Nanobody variants against 5-hydroxyisourate hydrolase

The target is an alphaproteobacterial 5-hydroxyisourate hydrolase, an enzyme of uric acid breakdown. The site is a surface of beta strands and adjoining loops, where small and hydrophobic side chains lie among charged ones.

Target sequence: MSASTTGRITTHVLDTATGRPGAGMAVTLVRLSPGAREPIGRFVTSADGRCDGPLLQGAAMTSGVYELTFDVSGWRGDATGFYDEIPIRFRVSDAAAHHHVPLILSPYGYSTYRGS

Starting nanobody: EVQLVESGGGLVQPGGSLTLSCAASGFTVSTNPMAWYRQAPGKKRELVAGISERGRTSYMDSVKGRFTISRDNAKNSVYLQMNSLRAEDTAVYYCATALYYSQSMDGYISLKTLWGQGTLVTVSS

Predicted complex (target, then binder):
Amino acid sequence: MSASTTGRITTHVLDTATGRPGAGMAVTLVRLSPGAREPIGRFVTSADGRCDGPLLQGAAMTSGVYELTFDVSGWRGDATGFYDEIPIRFRVSDAAAHHHVPLILSPYGYSTYRGS
Amino acid sequence: EVQLVESGGGLVQPGGSLTLSCAASGFTVSTNPMAWYRQAPGKKRELVAGISERGRTSYMDSVKGRFTISRDNAKNSVYLQMNSLRAEDTAVYYCATALYYSQSMDGYISLKTLWGQGTLVTVSS
């Protein structure tokens, strides 16, 4: 009764400096609990800036605190950019719901939001 | 200890073919996303092809139908078969993956892209 079959976590990277997807960016997802970080998966965005399906879904989807981390400096390939990595920490309250958590990246700013 | 080593680059005529190889050590390619990138002189590094941990492949538009990414789990390696090569394919090609590592002083787990050293592909008559 605790597991959901419809809940999922997804992401998408958009690079506003070029107007193109953030293709080839390394992304991780972890679950946080007091004193612990549980790695869930490692991903690289495809040519469309998305990952191969949900980062987490189905029975593995539980309520709790999660963190996505985006390796922006690795993606750029040099140390000249402002951002190194961008962590986005968020709460999943309804494990049955879709949590779309994108990165909208600019050279000196970024946005994220909860979509579906 | 954790390492990617590319090979198979070289000089090839337009219309020719090459196979690039990427040997991984210290981790398993079958459970990690893998990708090929390239960097031409004066240009930014760009994604060429990727293969997800589930085996789904993707390609940049300019190489679709000409390049194929694949992996061989027994050899712990990833390949890029490049056919119908053009002058604009000239670049250093890099293999890459995403790795967790926990190496802050406070136990912080971080993500880093692991890069190989690159292998040069020159397409020239």

All structures and outcomes here are computed predictions, with no binding measurements behind them. Numbering is sequential along each chain and follows no antibody scheme. Each variant is built on and compared with the incumbent, the best design so far.

S52N + Y100Q ranks worse than the starting design. Ser52 in CDR2 hydrogen bonds to target Asp52, while Tyr100 in CDR3 lies across target Thr28, Pro39, Gly41 and Arg42. Glutamine probably covers less of this patch than a ring does, but the variant cannot be placed reliably, so its contacts are unknown.

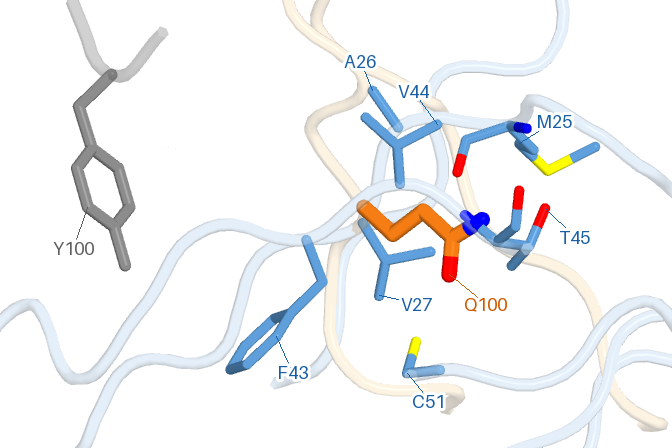
Y100Q is overlaid on the earlier pose with target Ala26, Phe43 and Val44, showing the old side chain in gray, the new in orange and the target in blue. Each close-up shows one of several predicted models, with close polar atoms joined by dashes; the text goes by what most predictions agree on, which may be fewer bonds.

R56Y + Y100R is computed to be unfavorable. It removes the salt bridge from CDR2 Arg56 to target Asp52 and puts a positive charge where the tyrosine meets target Arg42. Either could be costly, and the modelled complex is too uncertain to separate them.

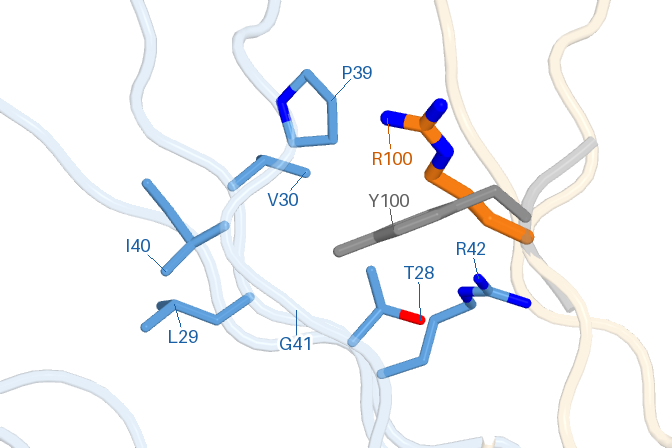
Y100R is shown with target Thr28, Pro39 and Arg42.

P33A + Y100R reduces predicted binding. Pro33 in CDR1 rests against target Arg42, Phe43 and Val44, and alanine offers less surface and rigidity. No dependable pose emerges, and the repeated Y100R is suspect, though never tested alone.

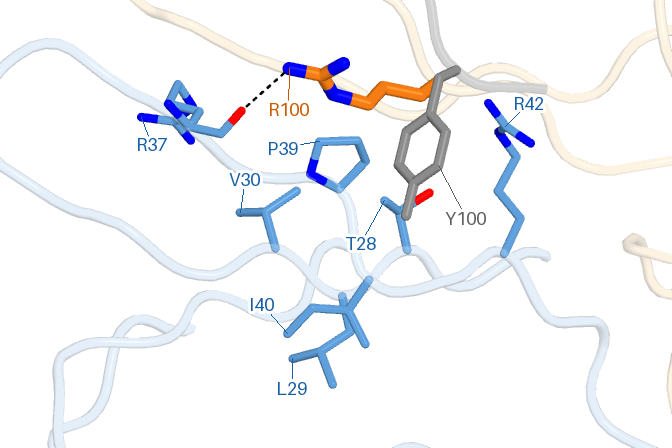
Y100R appears among target Val30, Arg37, Pro39 and Arg42.

R56H + S58N ranks far better and becomes the incumbent. In CDR2, His56 trades the salt bridge to target Asp52 for a hydrogen bond while staying in contact with it. Where Ser58 only grazes target Ser46 and Ala47, Asn58 sits against the former and hydrogen bonds to the backbone of the latter. The longer amide plausibly reaches this loop better, but the gain belongs to the pair.

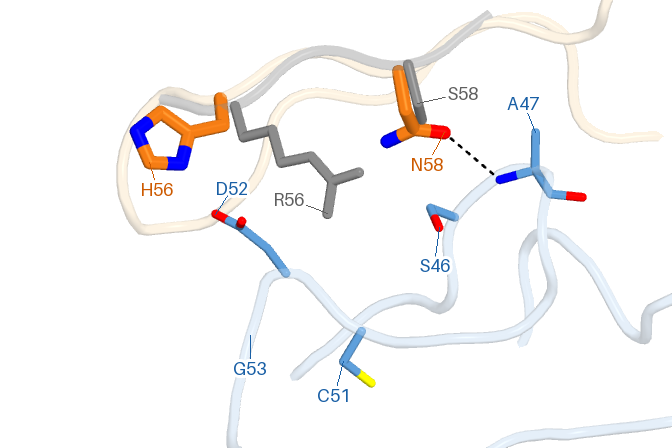
R56H and S58N are shown with target Ser46, Ala47 and Asp52.

D106L + T113Y is expected to be a weaker binder. In CDR3, Leu106 loses only a marginal contact with target Gly35. Thr113 hydrogen bonds to target Asp71 through both backbone and side chain. Tyrosine instead bonds to the backbone of target Gly24 and Ala26 and spreads as far as Trp75. The broader contact may not make up for the lost bonds to the aspartate.

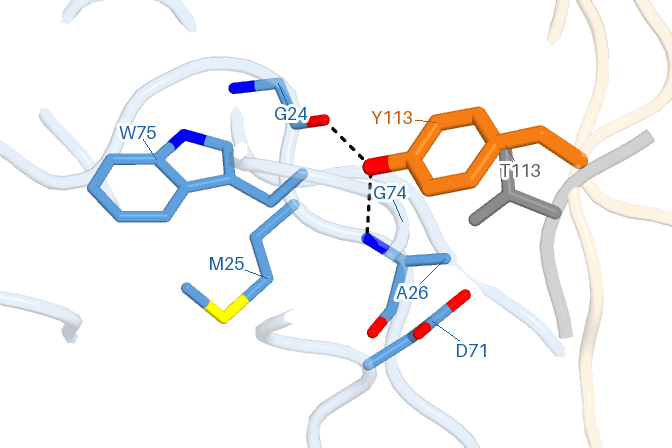
T113Y is drawn with target Gly24, Ala26, Asp71 and Trp75.

E53Y + D106R is predicted to be very damaging. CDR2 position 53 touches target Phe43 as either residue, and Arg106 finds no lasting partner, so the contacts do not explain the loss. The added net positive charge might be unwelcome at a site containing target Arg37 and Arg42.

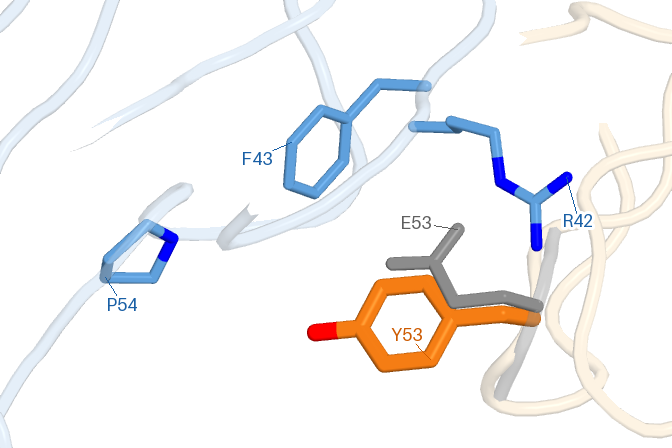
E53Y is shown with target Arg42, Phe43 and Pro54.

Y108S + T113R ranks far worse. It removes the CDR3 ring that leans on target Arg37 and the hydroxyl that bonds to target Asp71. Arginine could in principle pair with that aspartate, but the model finds no convincing arrangement, perhaps because position 113 suits a short side chain.

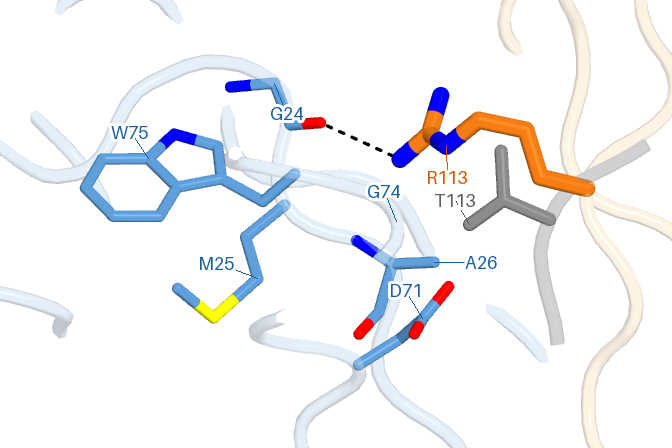
T113R appears with target Ala26, Asp71 and Trp75.

With S52H + N58M, predicted binding is greatly reduced. Ser52 and Asn58 hydrogen bond to target Asp52 and the Ala47 backbone, respectively. Histidine may crowd the first spot, and methionine lacks the amide for the second, although the new geometry is unresolved.

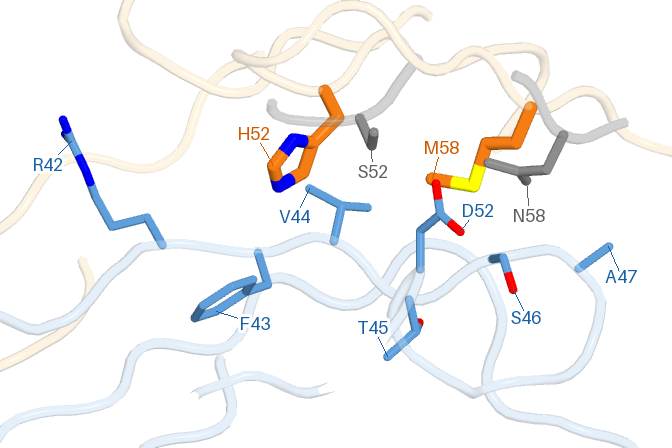
S52H and N58M are drawn with target Ser46, Ala47 and Asp52.

Y100W + D106L leaves predicted binding about unchanged, and the incumbent stays. Tryptophan gives up the incumbent's hydrogen bond to the backbone of target Ile40, but still covers target Thr28, Pro39 and Arg42 and adds Val30 and Gly41. This suggests that aromatic surface matters more here than the hydroxyl. Leu106 again stays clear of the target, which points toward T113Y as the likelier cost in its earlier pairing.

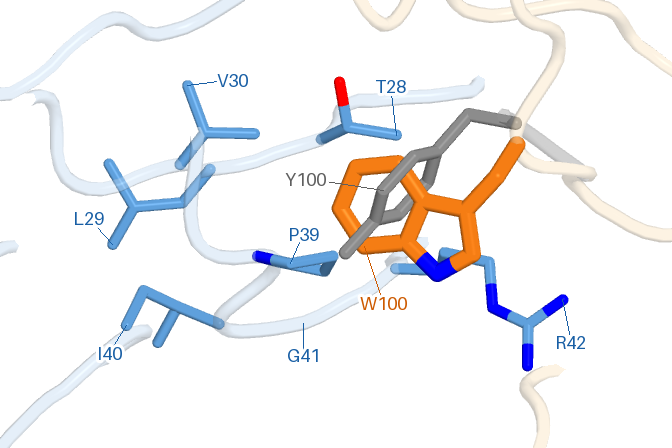
Y100W is shown with target Thr28, Val30, Pro39 and Arg42.

M105Y + D106P is predicted to be tolerated, without a gain, and is not carried forward. Met105 has no stable target contact and Asp106 only a faint one, and neither replacement engages the target. This stretch of CDR3 seems peripheral enough to accept even proline.

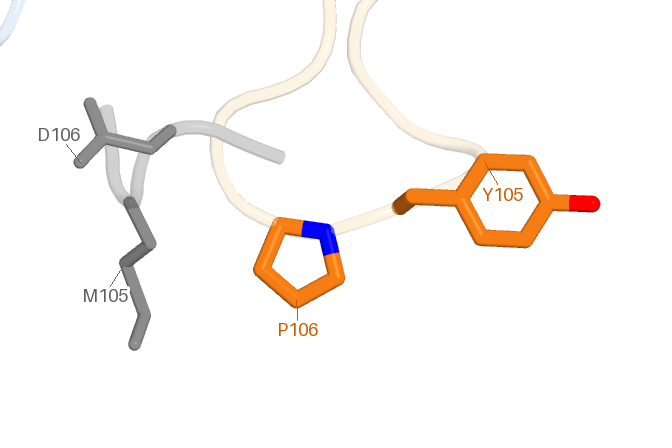
M105Y and D106P are shown with the old binder overlaid on the new pose and no target residue near enough to draw.

L99Y + K112R is computed to be favorable and becomes the incumbent. In CDR3, Lys112 forms a salt bridge with target Asp84, whereas arginine's broad charged group reaches both Asp84 and Glu85. Position 99 only brushes target Arg42 before and after. Nearby, the backbone of binder Leu111 gains a hydrogen bond to target Glu85, while binder Tyr108 leaves target Arg37.

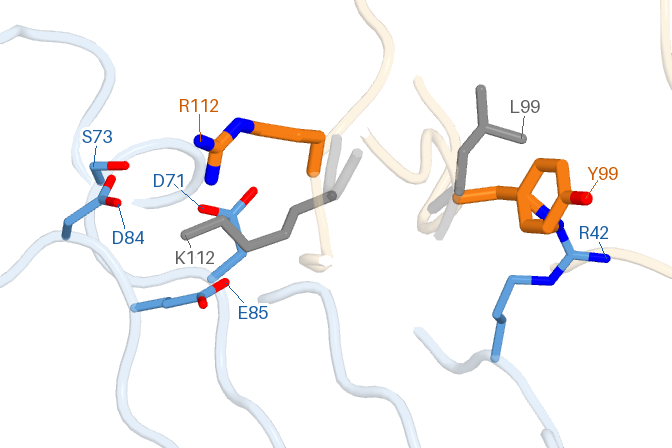
L99Y and K112R appear with target Arg42, Asp84 and Glu85.

Y99L + M105S ranks about the same, so the incumbent keeps Tyr99. Leucine makes the same glancing contact with target Arg42, and position 105 remains off the interface, although other CDR3 contacts shift. Since leucine returns at no evident cost, K112R is the likelier source of the preceding gain.

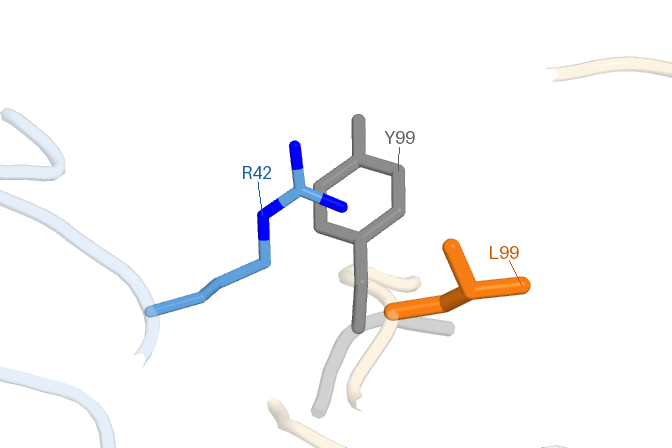
Y99L is shown beside target Arg42.

N32Q + R54H is expected to be a much weaker binder. Asn32 in CDR1 hydrogen bonds to target Arg42, and Arg54 in CDR2 to the target backbone at Asp52 and Pro54. Both replacements can still form hydrogen bonds, so altered reach may be the problem, but there is no trustworthy pose to check.

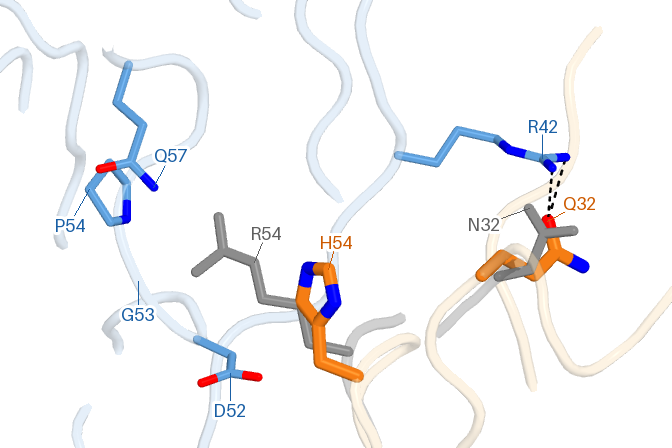
N32Q and R54H are drawn with target Arg42, Asp52 and Pro54.

S52D + R112N is computed to be strongly unfavorable. An acid replaces the serine next to target Asp52, which probably causes repulsion, and neutral asparagine cannot keep the salt bridges to target Asp84 and Glu85. The binder's placement becomes uncertain.

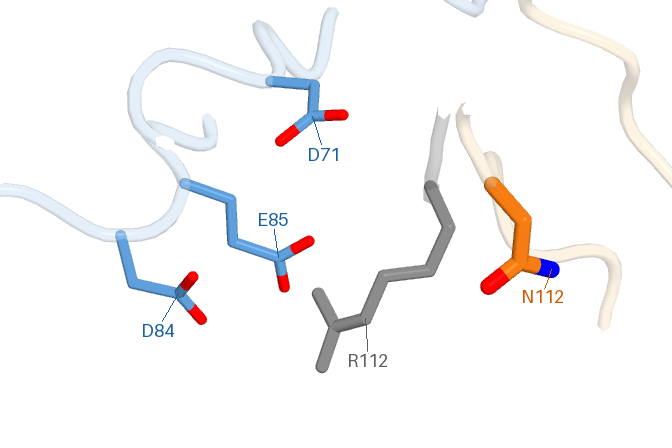
R112N is overlaid on the earlier pose with target Asp71, Asp84 and Glu85.

N58I + R112H ranks far worse. Isoleucine's side chain cannot hydrogen bond to the backbone of target Ala47, and the shorter, mostly neutral histidine is probably a poor partner for target Asp84 and Glu85. With no reliable model of the complex, neither can be singled out.

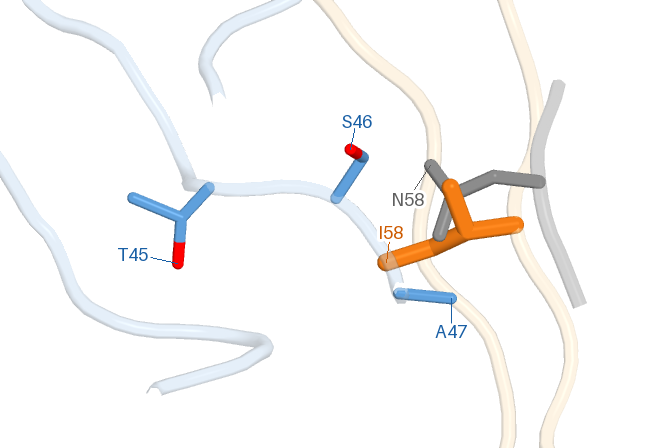
N58I is shown with target Thr45, Ser46 and Ala47.

L111I + R112K is predicted to be advantageous and becomes the incumbent. In CDR3, Ile111 keeps leucine's contacts with target Ala26, Val27, Thr28, Thr69 and Asp71, but loses target Phe70 and the backbone bond to target Glu85. Lys112 now forms no salt bridge and only skims target Ala26 and Asp71. Meanwhile, binder Tyr108 regains target Arg37 and binder Ile109 meets target Pro39. The contacts at the replaced positions do not explain the gain, though the beta-branched isoleucine may seat the surrounding loop better.

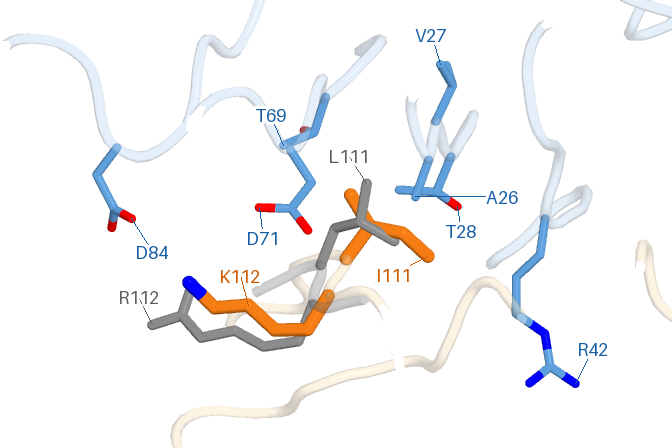
L111I and R112K appear with target Ala26, Thr28, Thr69, Asp71 and Asp84.

The best design overall carries R56H + S58N + L99Y + L111I. It ranks far better than the start, and its interface is predicted with confidence.

Final nanobody: EVQLVESGGGLVQPGGSLTLSCAASGFTVSTNPMAWYRQAPGKKRELVAGISERGHTNYMDSVKGRFTISRDNAKNSVYLQMNSLRAEDTAVYYCATAYYYSQSMDGYISIKTLWGQGTLVTVSS

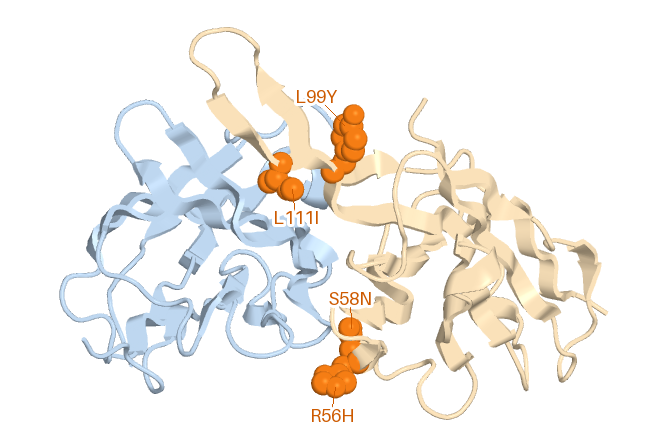
The final complex shows the target in pale blue and the binder in pale orange, with side chains that differ from the start as orange spheres.

The predictions favor a binder with polar groups of suitable reach around a nonpolar center, though the paired replacements leave individual preferences inferred. In CDR2, they favor Ser52, Arg54 and His56 around target Asp52, with Asn58 reaching the target Ala47 backbone. In CDR1, Asn32 and Pro33 meet the target strand from Arg42 to Val44. In CDR3, they favor an aromatic ring at 100 over target Pro39 and Arg42, Tyr108 against target Arg37, an aliphatic residue such as isoleucine at 111 on the target strands, and a small hydroxyl residue at 113 for target Asp71. Position 112 fares best as lysine or arginine, even though the final model has no salt bridge there.

Binder positions 99, 105 and 106 appear to allow some variety. The predictions argue against bulk or negative charge at 52, hydrophobic residues at 58, glutamine or arginine at 100, loss of the positive charge at 112, large side chains at 113, and the pairs E53Y + D106R and N32Q + R54H.